The target is 3-oxoacyl-acyl-carrier protein reductase from Rhodospirillales.

Target sequence: MPTILITGANRGMGLEFARQYAAMGWRVLGTVRDPMAGRALSEAGGEVYVCDVADPAQVARLKASLAGVGIDIVLNNAGIYGENQSFGAVDPAGFMKVVAVDSLAPLKLAEAFADQLTGRKIIAAVSSKMGAMSDNTSGGSYAYRAAKATLNMVIKNLAIDLGPRGILTVALSPGWVRTDMGGPSAPLEAATAVAGMVKVMAELTEGDSGAFIHYDGSHLAW

Starting minibinder: MEDLTPEELLEIMEQDSNPRVQRLYEEFKRLLENGTEEEKEEFRYIMYERYQDIKEEEEEEERRR

All structures and binding outcomes here were computed, and none was tested by experiment.

The first variant changed the binder's Glu42 to Arg and Arg44 to Lys, both in its third helix. Glu42 had hydrogen-bonded to the target's Ser128 and Tyr144 and rested against Met130 and Trp176, while Arg44 lay against Leu188, near the like-charged Arg178. Predicted binding was reduced, and the starting design remained the reference. The variant could not be placed reliably on the target. The charge reversal at position 42 was the likelier cause, though the mutations were not tested separately.

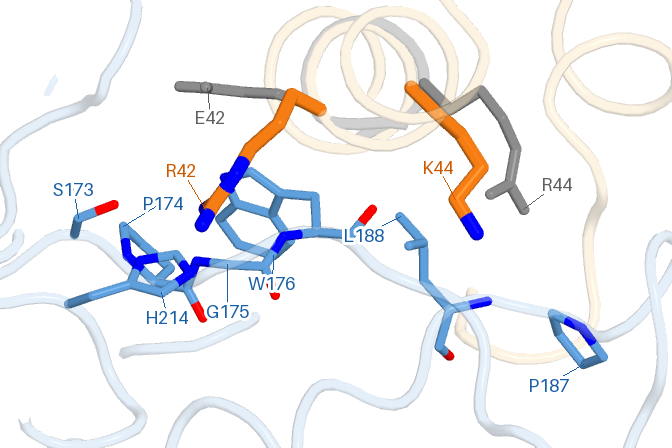
Glu42 to Arg and Arg44 to Lys, overlaid on the earlier pose near the target's Trp176 and Leu188, with old side chains gray, new ones orange and target residues blue. Dashes in these pictures mark polar contacts in a single prediction; the text goes by what most predictions agree on, which may be fewer bonds.

The next variant paired Glu42 to Arg with Arg50 to Leu, farther along the same helix, where Arg50 had formed a salt bridge with the target's Glu83. Computed binding went down, again without a dependable pose. The shared mutation suggested that a long, positive side chain was a poor substitute for the hydrogen-bond acceptor at position 42, although losing the salt bridge could also have mattered.

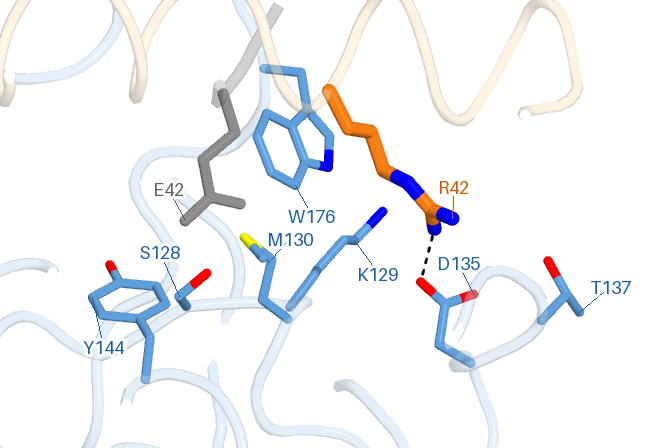
Glu42 to Arg, with the target's Ser128, Met130, Tyr144 and Trp176.

In the binder's N-terminal loop, Asp3 had no lasting contact with the target. Changing Asp3 to Tyr improved predicted binding, and this variant became the reference. The new ring lay against the target's Pro187. Elsewhere, the binder's Leu31 met Tyr81, and Glu42 added a hydrogen bond to Trp176. Aromatic rings stack well on proline, so the tyrosine probably gave the loop a foothold.

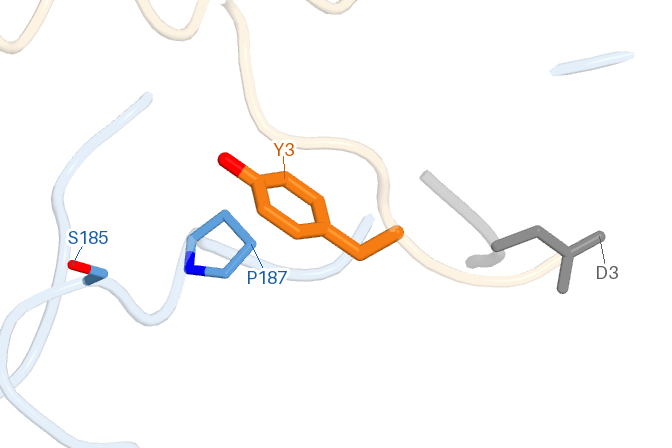
Asp3 to Tyr, with the old binder overlaid on the new pose beside the target's Ser185 and Pro187.

Arg44 to Met altered a binder residue that, in this reference, no longer held on to the target. The result was a predicted loss. Methionine made no stable contact either, but the binder shifted. Its Arg20 and Glu27 gained polar contacts with the target's Glu83 and Tyr81, while Leu31 left Tyr81 and Glu42 lost its hydrogen bonds to Tyr144 and Trp176. The trade was apparently unfavorable, though the contacts did not reveal what caused the shift.

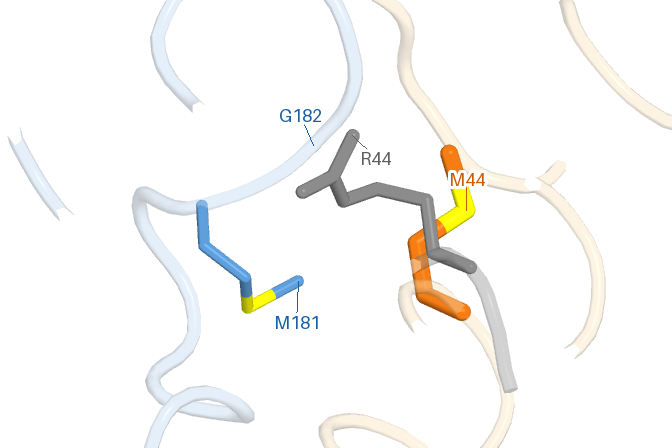
Arg44 to Met, near the target's Met181 and Gly182.

Tyr45 to Phe removed a hydroxyl from the binder's third helix. The tyrosine had nestled against the target's Gly12, Met13 and Trp176 and hydrogen-bonded to the Met13 backbone. This variant was expected to be a weaker binder, and its position on the target was uncertain. Since phenylalanine keeps the ring, the hydroxyl's hydrogen bond was probably what it lacked.

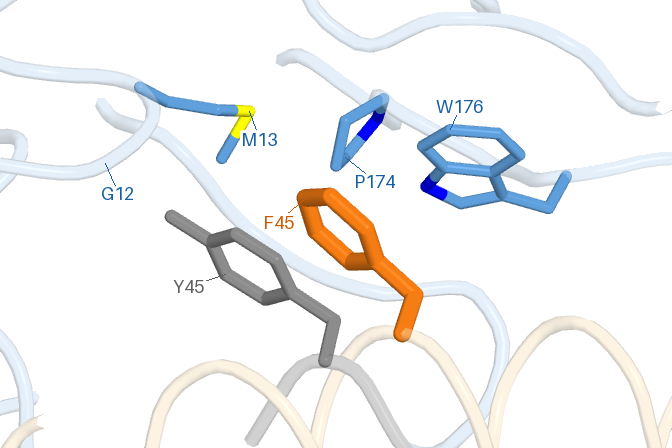
Tyr45 to Phe, with the target's Gly12, Met13, Pro174 and Trp176.

Glu27 to Leu, in the binder's second helix, came together with Glu41 to Ala in the third. Glu27 had only grazed the target's Tyr81, Asn84 and Gln85, and Glu41 had leaned on Trp176. Predicted binding fell sharply, and no trustworthy pose emerged. Alanine may have been too short to cover the tryptophan, or leucine ill suited to largely polar neighbors, but the two effects could not be separated.

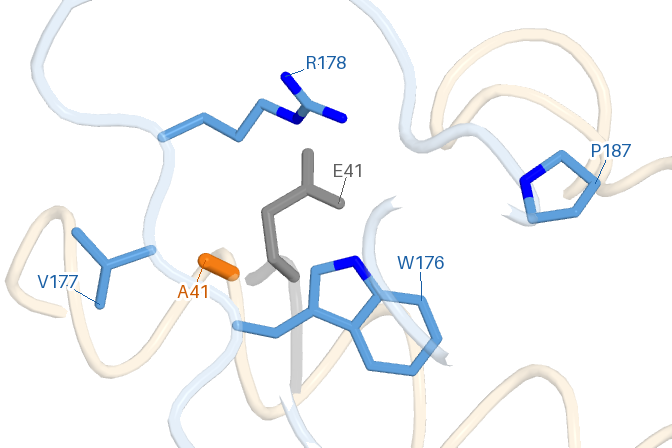
Glu41 to Ala, with the target's Trp176, Val177, Arg178 and Pro187.

Glu27 to Lys, on its own, reversed the charge of the binder residue that brushed the target's Tyr81, Asn84 and Gln85. The predicted loss was large, and the model found no convincing placement. Such light contacts hardly accounted for the effect, but it suggested that this position mattered more than they implied.

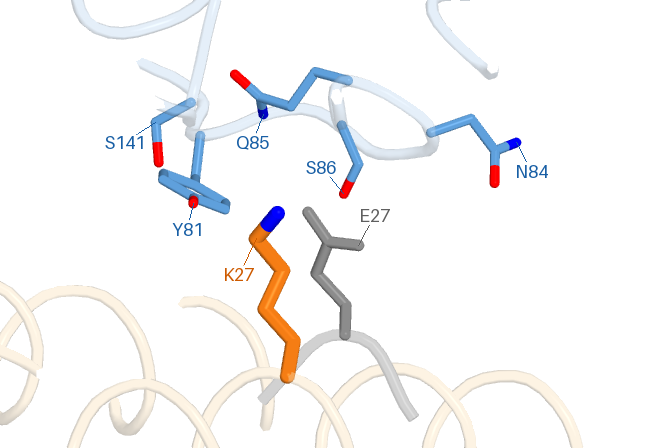
Glu27 to Lys, with the target's Tyr81, Asn84, Gln85 and Ser86.

Near the start of the binder's third helix, Glu38 formed a salt bridge with the target's Lys129 and lay against Trp176 and Val177. With Glu38 to Gln, computed binding went down and the pose became unreliable. Glutamine has nearly the same shape but no charge, which pointed to the attraction to Lys129 as the missing ingredient.

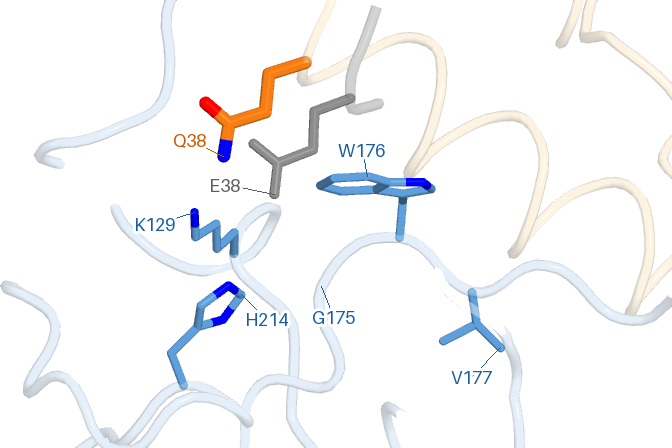
Glu38 to Gln, with the target's Lys129, Trp176 and Val177.

Arg63 to Lys changed a residue near the binder's C-terminus that had no consistent partner on the target. Predicted binding was essentially unchanged, and the reference was kept. Lysine found no partner either, as might be expected of a charge-preserving swap at the periphery.

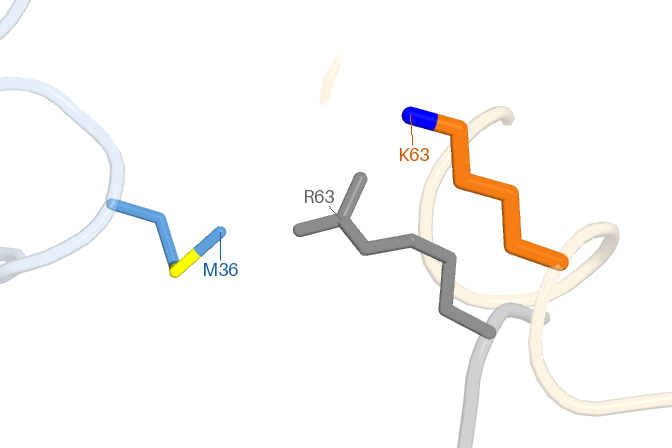
Arg63 to Lys, near the target's Met36.

Ile46 to Leu rearranged a hydrophobic side chain in the binder's third helix that rested on the target's Tyr81. Predicted binding was greatly improved, and the variant became the reference, carrying Tyr3 with it. Leu46 reached both Tyr81 and Tyr144, and the binder's Glu27 gained a hydrogen bond to Tyr81. Leucine branches farther from the backbone than isoleucine, which probably fitted the two rings better, and it also sits more comfortably in a helix.

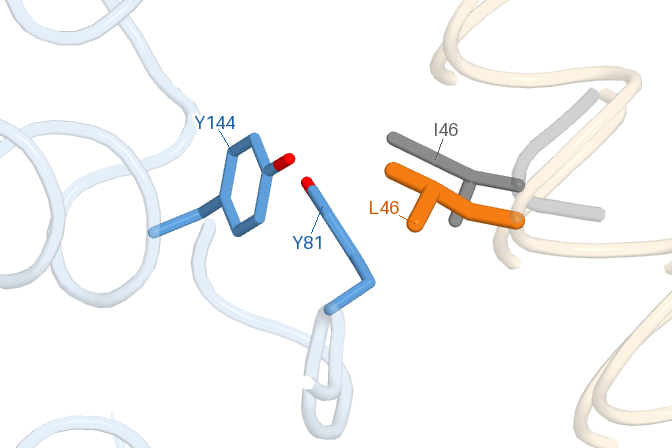
Ile46 to Leu, with the target's Tyr81 and Tyr144.

Glu49 to Pro and Asp53 to Glu changed binder residues one helical turn apart. Glu49 had lain along the target's Arg11, and Asp53 had formed a salt bridge with it. Computed binding dropped steeply. Pro49 still touched Arg11, but Glu53 did not, and the binder moved. Its Gln52 and Glu56 also lost Arg11, and new hydrogen bonds to the target's Ser86 and Ser138 did not compensate. Proline may have distorted the helix, though the longer acid at position 53 could share the blame.

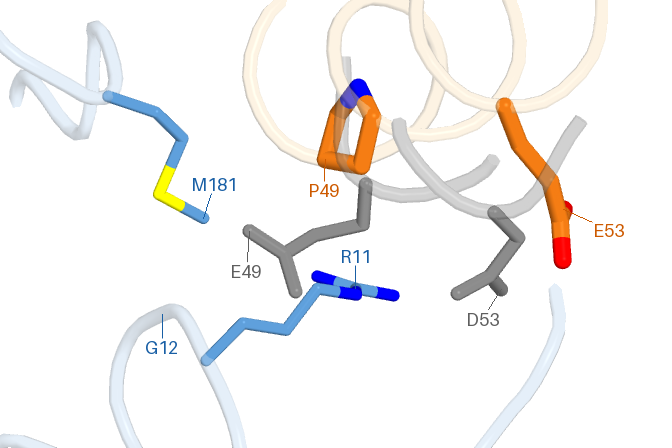
Glu49 to Pro and Asp53 to Glu, with the target's Arg11, Gly12 and Met181.

Glu27 to Lys was then tried in the current reference, where the binder's glutamate both touched and hydrogen-bonded to the target's Tyr81. Once more the variant was expected to be a much weaker binder. Lysine only skimmed Glu83, while the binder's Glu38 lost Trp176 and came near the like-charged Asp135, and Glu41 lost Val177 and Pro187. Lysine cannot accept a hydrogen bond, so an acceptor near Tyr81 may have helped seat the whole binder.

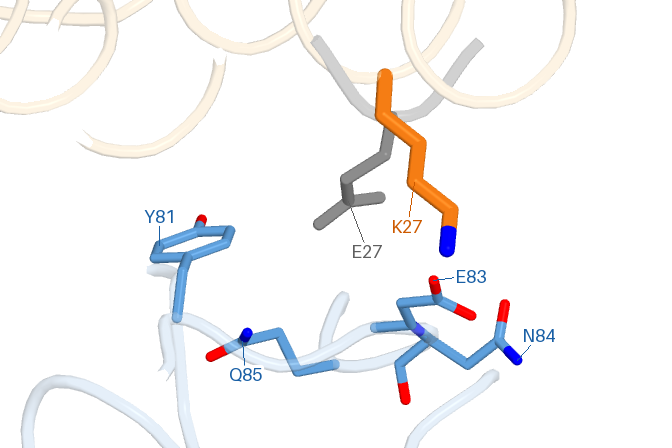
Glu27 to Lys, with the target's Tyr81, Glu83, Asn84 and Gln85.

Glu49 to Lys was a single charge reversal where the binder lay along the target's Arg11. It brought a large predicted loss. Lys49 made only glancing contact with Arg11 and Gly79, and the binder's Glu41 came away from Pro187. Repulsion from the arginine was a likely reason, and both replacements tried at this position had removed an acid from beside it.

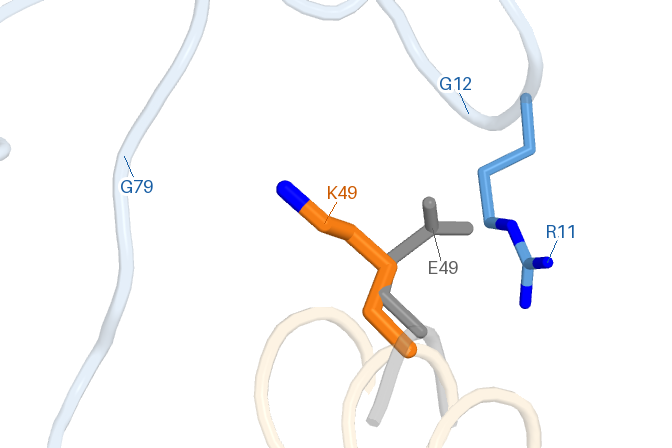
Glu49 to Lys, with the target's Arg11, Gly12 and Gly79.

Late in the binder's third helix, Glu60 touched the target's Met36 and sat close to the like-charged Asp34. Glu60 to Gln reduced predicted binding. The glutamine replaced the apparent repulsion with a hydrogen bond to Asp34, although it no longer rested on Met36. These contacts did not clearly explain the result.

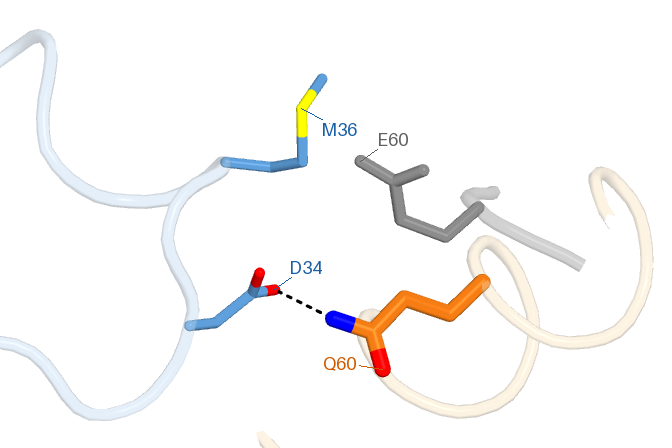
Glu60 to Gln, with the target's Asp34 and Met36.

Glu2 to Lys, in the binder's N-terminal loop, was combined with Arg50 to Thr in the third helix. Neither original residue had a persistent target contact in the reference. Computed binding went up, and both mutations were carried into a new reference. Lys2 stayed free, and Thr50 lightly touched the target's Tyr81, Gly82 and Glu83. The binder's Met1 settled on Gly12, and its Arg20 and Glu57 formed salt bridges with Glu83 and Arg33, while Glu39 lost contact with Met130. The gain may have come from these indirect adjustments, and neither mutation could be credited alone.

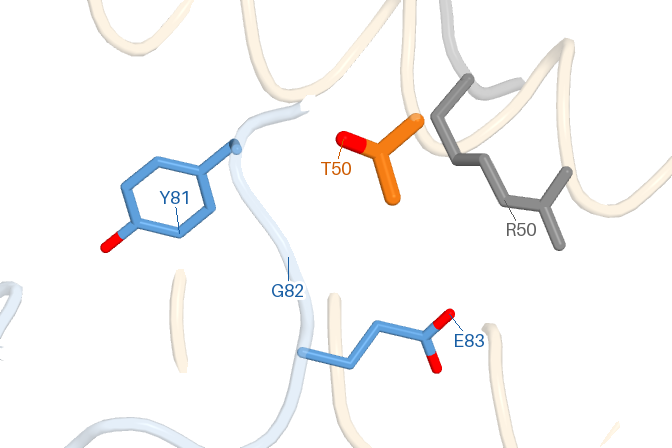
Arg50 to Thr, with the target's Tyr81, Gly82 and Glu83.

Gly35 to Ala added a methyl group to the loop between the binder's second and third helices, which just reached the target's Ser138. Predicted binding was reduced. Alanine touched Ser138 as lightly as before, but the binder's Met1 left Gly12 and Glu27 lost its hydrogen bond to Tyr81. The turn may have needed a backbone shape that glycine adopts more easily.

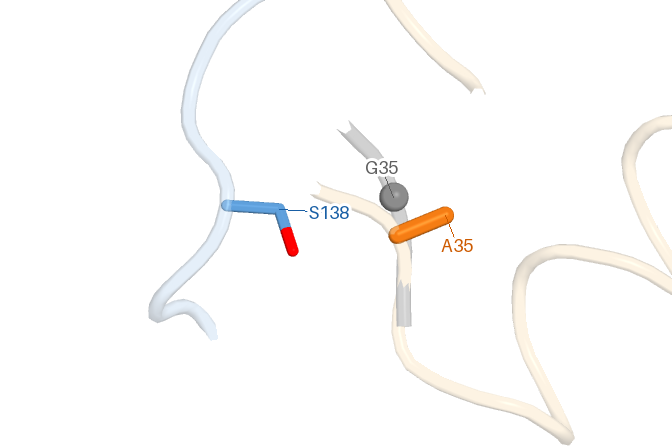
Gly35 to Ala, beside the target's Ser138.

Glu41 to Pro replaced a binder side chain that stretched across the target's Trp176, Val177 and Pro187. The outcome was a predicted loss. Proline kept only Trp176, and the pose changed: the binder's Phe28 met Tyr81, but Leu31 left it, Met1 left Gly12, and Glu38 slipped from Val177 and neared Asp135. Like the earlier alanine, proline probably lacked the reach for this surface, and it may also have strained the helix.

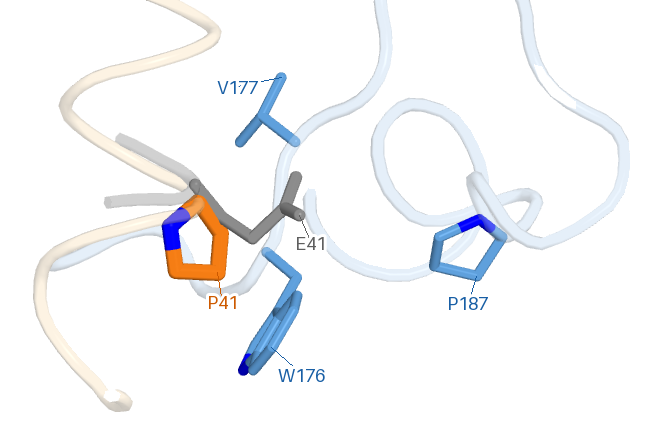
Glu41 to Pro, with the target's Trp176, Val177 and Pro187.

Glu57 to Asp shortened the binder's acid that paired with the target's Arg33. Computed binding stayed about level, and the reference stood. Aspartate made no lasting contact, suggesting that this outlying salt bridge had contributed little.

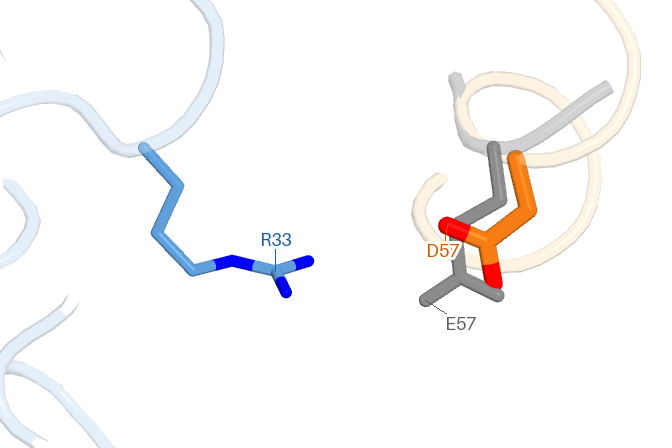
Glu57 to Asp, with the target's Arg33.

The best design overall combined Glu2 to Lys, Asp3 to Tyr, Ile46 to Leu and Arg50 to Thr. It had a confidently modelled interface and was expected to be a much stronger binder than the starting design.

Final sequence: MKYLTPEELLEIMEQDSNPRVQRLYEEFKRLLENGTEEEKEEFRYLMYETYQDIKEEEEEEERRR

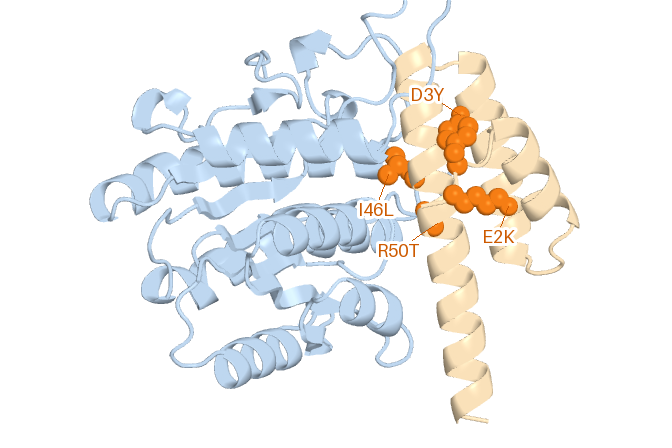
The final complex, with the target pale blue, the binder pale orange and the side chains that differ from the start as orange spheres.

The predictions favored an interface carried by the binder's third helix. They preferred leucine at position 46 against the target's Tyr81 and Tyr144, and tyrosine at 45, with its hydroxyl reaching the Met13 backbone. Around that core they favored acids: Glu38 by the target's Lys129, Glu42 by Ser128, Tyr144 and Trp176, and Glu49 by Arg11, supported by Asp53 and Glu56. Glu41 appeared to supply the length to cover Trp176, Val177 and Pro187. Outside that helix, the favored binder residues were Glu27 beside Tyr81, Tyr3 on Pro187 and Gly35 in the turn.

The predictions argued against lysine at binder positions 27 and 49, neutralizing Glu38 or Glu60, and methionine at 44. Variants with arginine at 42 or proline in the third helix also fared poorly, while conservative swaps at 57 and 63 were tolerated. The largest predicted gain came from changing the shape of a hydrophobic side chain while leaving the surrounding acids in place.